# A nanobody against an acyl carrier protein

An acidic protein surface is hard to grip. Its carboxylates are well hydrated, and a binder must repay the cost of stripping that water away. The acyl carrier protein from Micrococcaceae posed this problem on a surface of helices and loops.

Target: MDNNLTSFQLLQSLLIERMSIDSDEIIPKASLRDDLGMDSLDALELVAGLDEDLGIKLSEEHLANLYTVQDVVHYIDRARAGDI

Starting nanobody: QVQLQESGGGLVQAGGSLRLSCAASGNILRIKVVGWYRQAPGKERELVASIDRLGSTDYADSVKGRFTISRDNAKNTVYLQMNSLKPEDTAVYYCAAAKKRPPSGTRLREEDVAYWGQGTQVTVSS

Co-folded model of the target and the binder:
Amino acid sequence: MDNNLTSFQLLQSLLIERMSIDSDEIIPKASLRDDLGMDSLDALELVAGLDEDLGIKLSEEHLANLYTVQDVVHYIDRARAGDI
Amino acid sequence: QVQLQESGGGLVQAGGSLRLSCAASGNILRIKVVGWYRQAPGKERELVASIDRLGSTDYADSVKGRFTISRDNAKNTVYLQMNSLKPEDTAVYYCAAAKKRPPSGTRLREEDVAYWGQGTQVTVSS
Repeated sequence: MDNNLTSFQLLQSLLIERMSIDSDEIIPKASLRDDLGMDSLDALELVAGLDEDLGIKLSEEHLANLYTVQDVVHYIDRARAGDI
Repeated sequence: QVQLQESGGGLVQAGGSLRLSCAASGNILRIKVVGWYRQAPGKERELVASIDRLGSTDYADSVKGRFTISRDNAKNTVYLQMNSLKPEDTAVYYCAAAKKRPPSGTRLREEDVAYWGQGTQVTVSS
């Protein structure tokens, strides 16, 4: 396992591979809804991908309170650190 | 790698009806919005109607109440039911698909369309 990947890199791979989002659109300030075009079905896929690929549980309710790529990166950081 | 195939165009008298179909194939999971554009001779191409994959619809003012967009997810097909047709509805109608929902409170823009059909002619005679 490659333990040197950043939370951003892990999220980037997930967004590209599962949701077909272009890599140049994945920037920290990008809005999940308004910039990346994610709808509620994409939200479910993100939740599933975090669990299946990273072992990180994220309820759809909590995802609704995350607005940007950086917000999700921060959540992944906290989960990897054991803080949640 | 999405293909859009239109059908249902033709010649119809004013007051008549047509139903256009747009069948999508390929990597359709990337498609968030499907719409119909039309272009009449000498005019810019304009959005007629759109529907997102959650069922939310949008219509141009000129067709509201006469046209209905709908979809059949089992067939990956979007329909445009056109009733009370007028000569000014004469145009080439294009199916269009986008990989992103428009920003909140806005409608599908032509520059955000990722895939186009070949177009089908609708001619409304007086």

Nothing was measured in a laboratory: structures and outcomes alike were computed. Each design was compared with the parent sequence, the best found up to that point. Mutated residues belong to the nanobody, numbered sequentially, and their contact partners to the target.

## 1. R53L/S104P

Arg53 in CDR2 and Ser104 in CDR3 had no assignable contacts, since the starting nanobody lacked a reliable pose. The design was predicted to bind more weakly. It too lacked a reliable pose, leaving the decline unexplained.

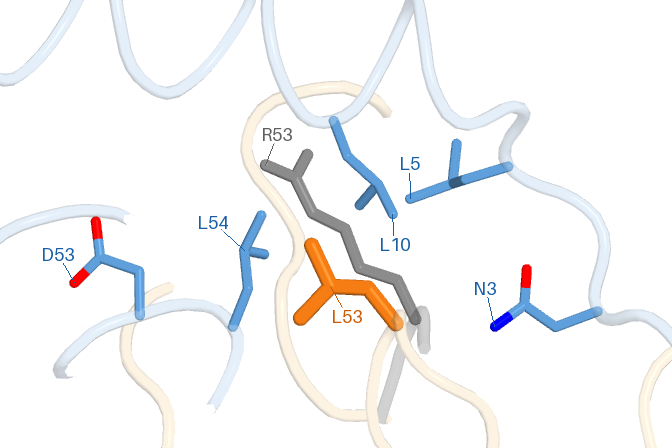
R53L near target Leu5, Leu10 and Asp53, with the old binder overlaid on the new pose (old side chain gray, new orange, target blue). Dashes in these pictures mark polar contacts in a single prediction; the text counts only contacts that most of the models share.

## 2. R30N/R101F

Two arginines without defined partners were replaced, in CDR1 and CDR3. Computed binding went up, and this became the parent sequence. Asn30 lay against target Ser20, while Phe101 packed on Gly37 and Asp39 and formed a backbone-to-backbone hydrogen bond with Gly37. Glycine leaves the main chain exposed, which may suit a flat ring, though either mutation could have helped.

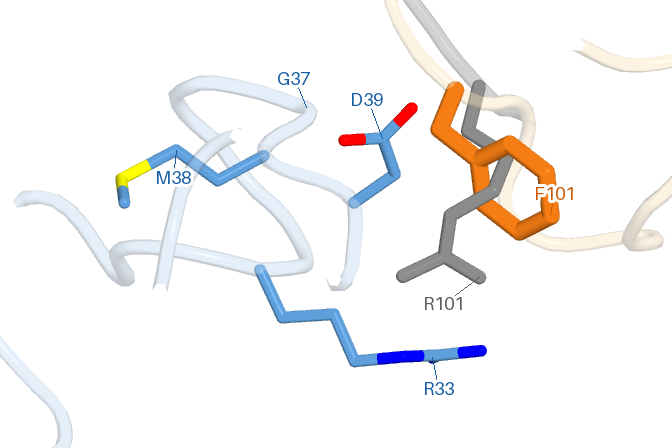
R101F beside target Gly37 and Asp39.

## 3. K32E/F101S

Lys32 in CDR1 had touched target Asp39 and formed a salt bridge with Asp42, while Phe101 covered Gly37. Computed binding fell sharply, and no dependable pose remained. Glutamate probably repelled the aspartates, and serine offered little packing surface.

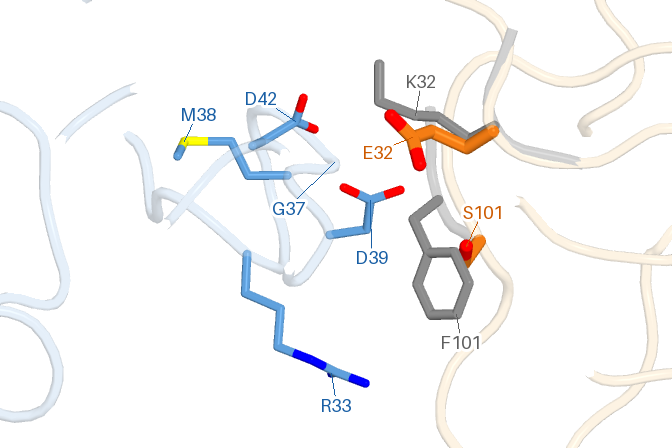
K32E/F101S overlaid on the parent pose, near target Gly37, Asp39 and Asp42.

## 4. L54I/F101Y

Leu54 had rested on target Leu41, and Phe101 on Gly37 and Asp39. The design was predicted to bind much more weakly, with no settled placement. The parent's contacts did not explain why a shifted branch and an added hydroxyl cost so much.

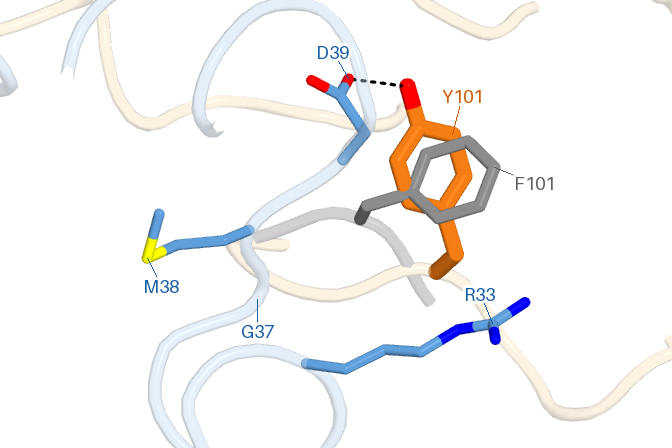
F101Y near target Gly37 and Asp39.

## 5. L29T/L54I/F101Y

The same pair was joined by a mutation of Leu29, which had only grazed target Ser20. Computed binding again dropped steeply and the pose was lost. Threonine evidently did not rescue the pair.

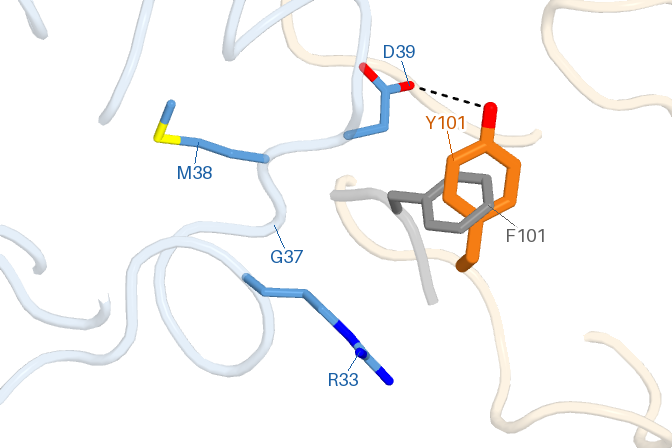
F101Y with target Arg33, Gly37, Met38 and Asp39.

## 6. K32R/F101Y

Lys32 had paired with target Asp42, and Phe101 had lain over Gly37 and Asp39. The design was predicted to bind more tightly and became the parent sequence. Arg32 kept the salt bridge and added a hydrogen bond to the backbone of target Met19. Tyr101 preserved the ring's contacts, and nanobody Ser104 gained hydrogen bonds to target Asp34. Arginine's broad guanidinium group can serve two acceptors at once, a plausible but unisolated source of the gain.

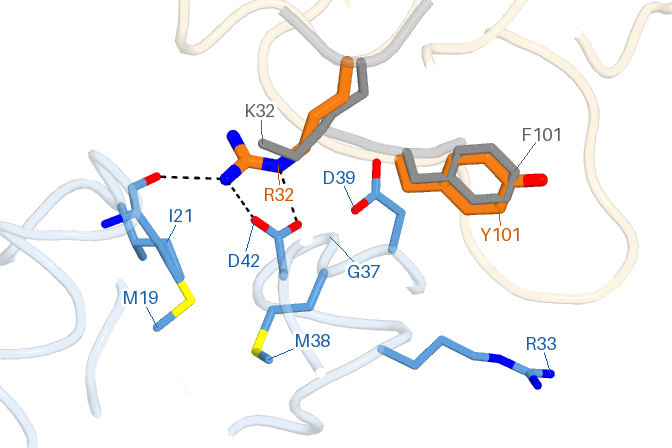
K32R/F101Y with target Met19, Gly37 and Asp42.

## 7. N30S/Y101R/L108R

Asn30 had packed on target Ser20 and Tyr101 on Gly37 and Asp39, while Leu108 had no lasting partner. Computed binding went down. Ser30 only brushed Ser20, and Arg108 found no steady contact. Arg101 kept the backbone bond but approached target Arg33, suggesting local repulsion even on an acidic protein.

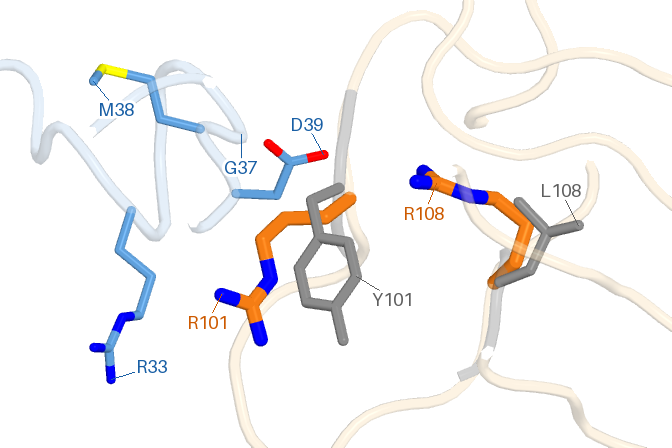
Y101R/L108R, with target Arg33, Gly37 and Asp39.

## 8. L54I/Y101F/E111S

Leu54 had touched target Leu41, Tyr101 had bonded to the Gly37 backbone, and Glu111 had no regular partner. Tighter binding was predicted, making this the parent sequence. Ile54 and Phe101 kept those two interactions. Nanobody Asn27 gained a hydrogen bond to target Ser20, while Asn30's packing and Ser104's bonds lapsed. Ser111 stayed clear of the target, but removing a negative charge may have eased long-range repulsion. Ile54, present in designs 4 and 5, was evidently acceptable in this background.

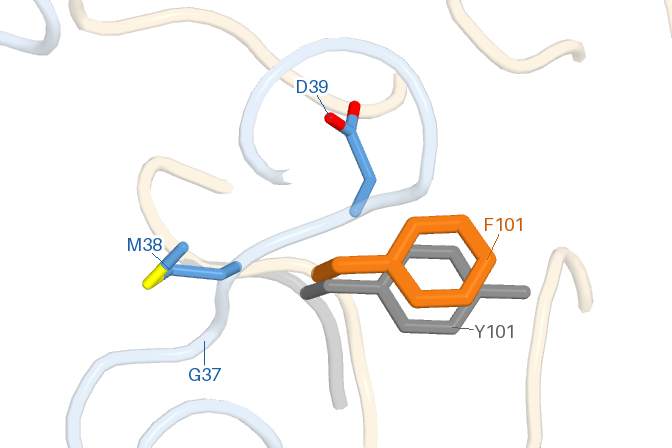
Y101F beside target Gly37, Met38 and Asp39.

## 9. R53T/F101Y

Arg53 had formed salt bridges with target Asp39 and Asp42 and packed on Leu41, while Phe101 touched Asp39. Computed binding plunged, and no credible pose emerged. Since Tyr101 had been accommodated in design 6, losing the double salt bridge seemed the likelier cause.

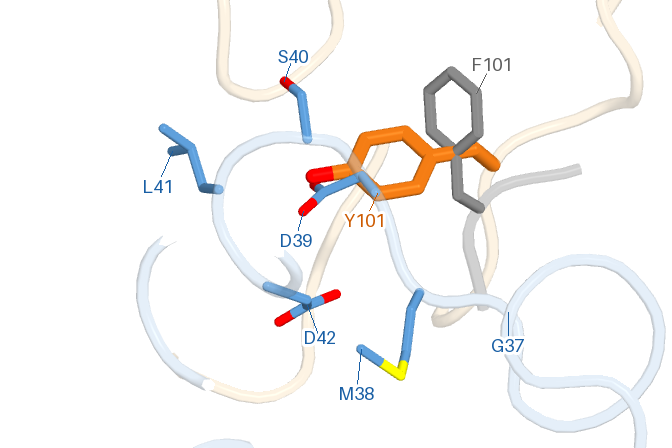
F101Y overlaid on the parent pose, near target Gly37 and Asp39.

## 10. L29I/K100R

Leu29 had packed on target Ser20. Lys100 had paired with Glu25, hydrogen-bonded to the Asp35 backbone and lain along Leu36 and Gly37. Much weaker binding was predicted, without a defined pose. Charge was conserved, so shape may have mattered, either the bulkier guanidinium or isoleucine's branching.

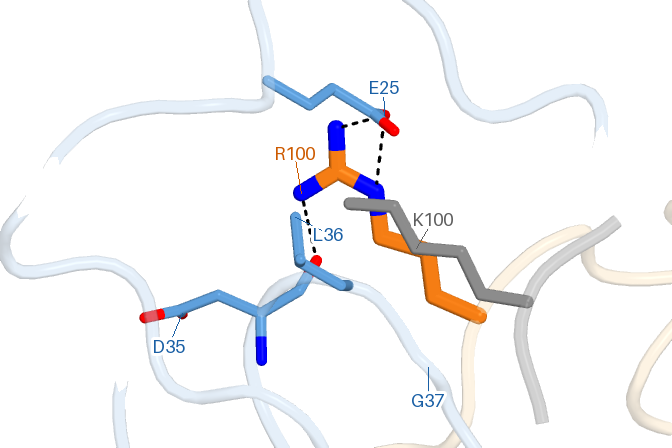
K100R among target Glu25, Asp35, Leu36 and Gly37.

## 11. R32T/I54V

Arg32 had linked target Met19 and Asp42, and Ile54 had touched Leu41. Computed binding fell heavily and the placement became uncertain. Short, neutral threonine probably could not span the two partners, and valine offered less hydrophobic surface.

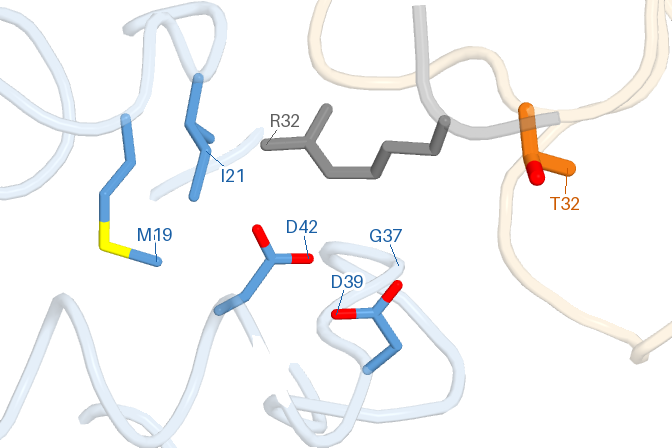
R32T near target Met19 and Asp42.

## 12. R32T/R53W

Both arginines had formed salt bridges with target Asp42, and Arg53 another with Asp39. The design was predicted to bind far more weakly and had no reliable pose. Tryptophan might have covered Leu41, but neither replacement could offset the aspartates' charge.

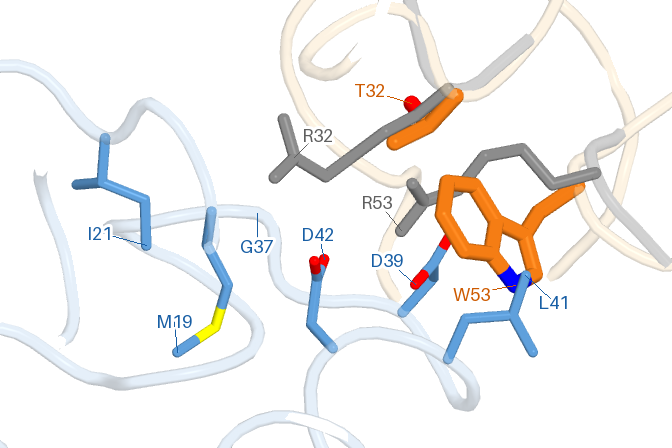
R32T/R53W overlaid on the parent pose, near target Asp39, Leu41 and Asp42.

## 13. N30G/R32H/K99I

Asn30 had hydrogen-bonded to target Ser20, Arg32 had engaged Met19 and Asp42, and Lys99 had paired with Asp22. Computed binding went down steeply, leaving no trustworthy pose. Histidine is shorter than arginine and mostly uncharged, so three polar anchors were probably lost together.

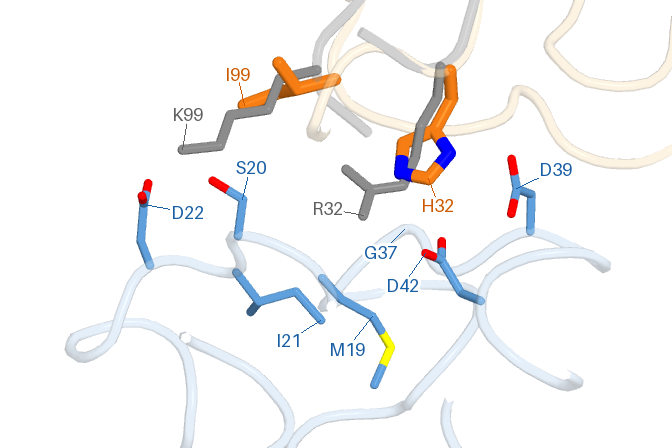
R32H/K99I overlaid on the parent pose, near target Met19, Asp22 and Asp42.

## 14. R32K/F101R

Arg32 had held target Met19 and Asp42, and Phe101 had met Gly37 and Asp39. Far weaker binding was predicted, although a pose persisted. Lys32 kept the salt bridge but not the Met19 bond, and nanobody Asn27 lost Ser20. Arg101 bonded to the target's Met38 backbone but pressed against Arg33. These costs apparently outweighed renewed bonds from nanobody Ser104 to target Asp34.

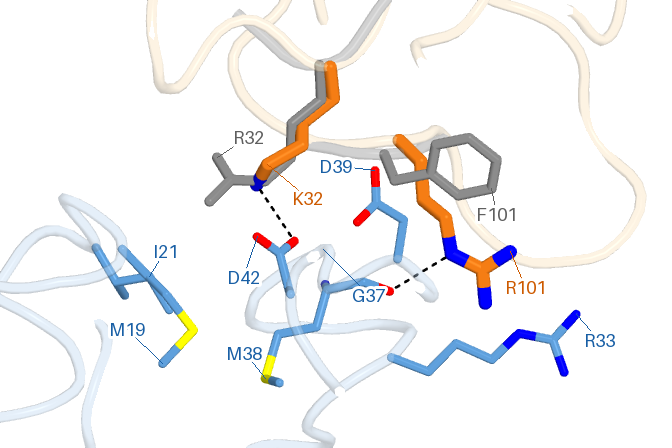
R32K/F101R with target Met19, Arg33 and Asp42.

## 15. L29N/R53K

Leu29 had rested on target Ser20, while Arg53 bridged Asp39 and Asp42. Computed binding dropped greatly, and the pose was undetermined. Lysine's compact ammonium group may have been unable to span both carboxylates, though the polar Asn29 could also have been responsible.

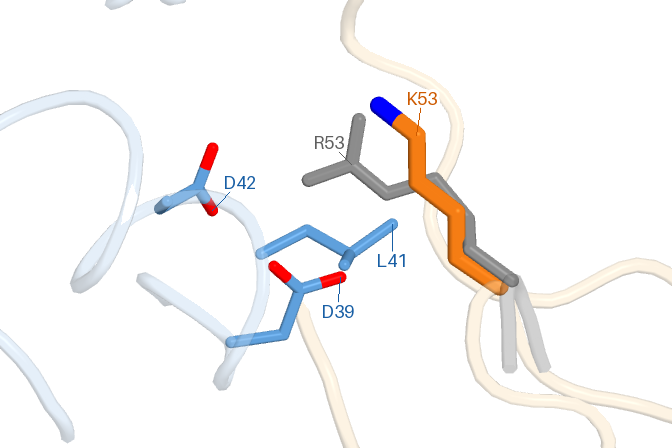
R53K overlaid on the parent pose, near target Asp39, Leu41 and Asp42.

## 16. F101R/E110V/D112S

Phe101 had packed on target Asp39, whereas Glu110 and Asp112 had no stable partners. The design was predicted to bind much more weakly. Val110 and Ser112 made no steady contact, and Arg101 again crowded target Arg33. Nanobody Ser104 gained Asp34 as Asn27 lost Ser20. A more positive net charge apparently could not compensate for a poorly placed cation.

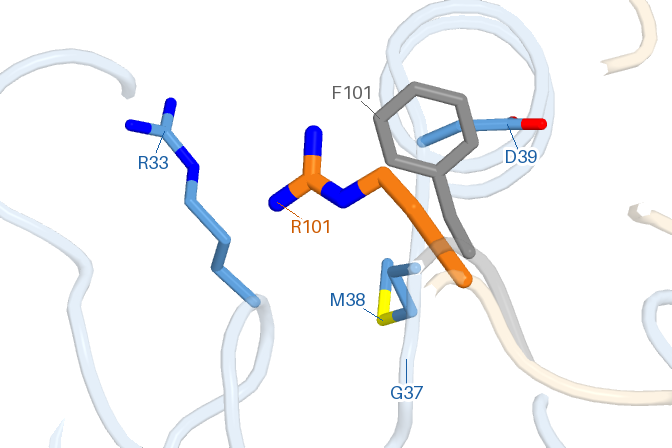
F101R beside target Arg33 and Gly37.

## 17. N27D/R32Q

Asn27 had hydrogen-bonded to target Ser20, and Arg32 had joined Met19 to Asp42. Computed binding declined sharply, with no convincing pose. Glutamine cannot form a salt bridge, and aspartate probably added repulsion from the acidic surface.

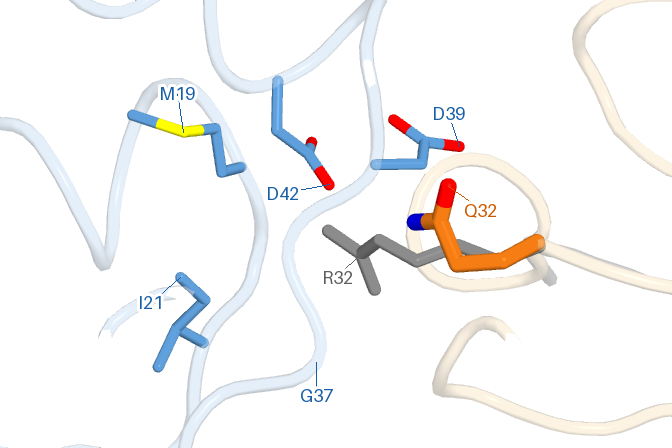
R32Q overlaid on the parent pose, near target Met19 and Asp42.

## 18. R32K/I54L/F101R

Arg32 had bonded to target Met19 and Asp42, Ile54 had touched Leu41, and Phe101 had lain on Asp39. Much weaker binding was predicted. Leu54 still packed on Leu41, but the Met19 and Asn27–Ser20 bonds vanished, and Arg101 sat near target Arg33. New bonds from nanobody Ser104 to target Arg33 and Asp34 seemingly did not offset the liabilities shared with design 14.

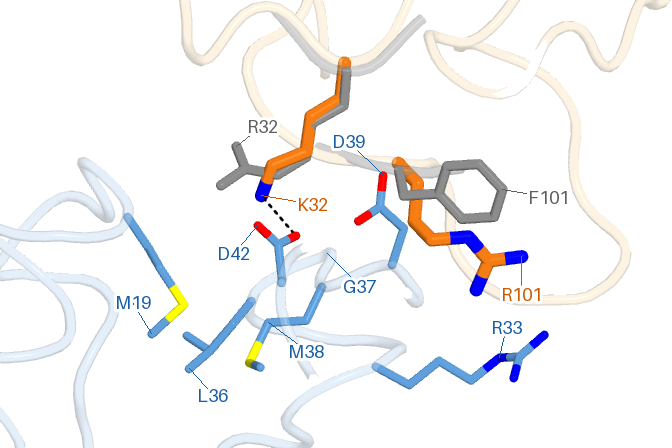
R32K/F101R with target Met19, Arg33, Gly37 and Asp42.

## What the target favored

Design 8, carrying R30N/K32R/L54I/R101F/E111S, was the best overall. It had a well-defined modelled interface and was predicted to bind far more tightly than the starting nanobody.

Final nanobody: QVQLQESGGGLVQAGGSLRLSCAASGNILNIRVVGWYRQAPGKERELVASIDRIGSTDYADSVKGRFTISRDNAKNTVYLQMNSLKPEDTAVYYCAAAKKFPPSGTRLRESDVAYWGQGTQVTVSS

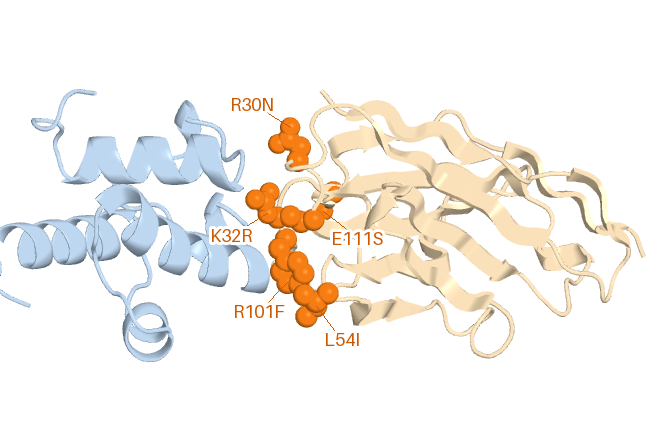
The final complex, with the target pale blue, the nanobody pale orange and the mutated side chains as orange spheres.

Because mutations always came in groups, individual preferences remained inferences. The predictions favored precisely placed cations: nanobody Arg32 between the target's Met19 backbone and Asp42, Arg53 across Asp39 and Asp42, Lys99 at Asp22, and Lys100 at Glu25. They also favored an aromatic residue at nanobody position 101 beside target Gly37 and Asp39, isoleucine or leucine at 54 against Leu41, and Asn27, Leu29 and Asn30 around target Ser20.

They disfavored neutral or acidic residues in place of those cations, and arginine at position 101, close to target Arg33. Even exchanges between lysine and arginine were not safe to assume, since reach and hydrogen-bond geometry appeared to matter alongside charge.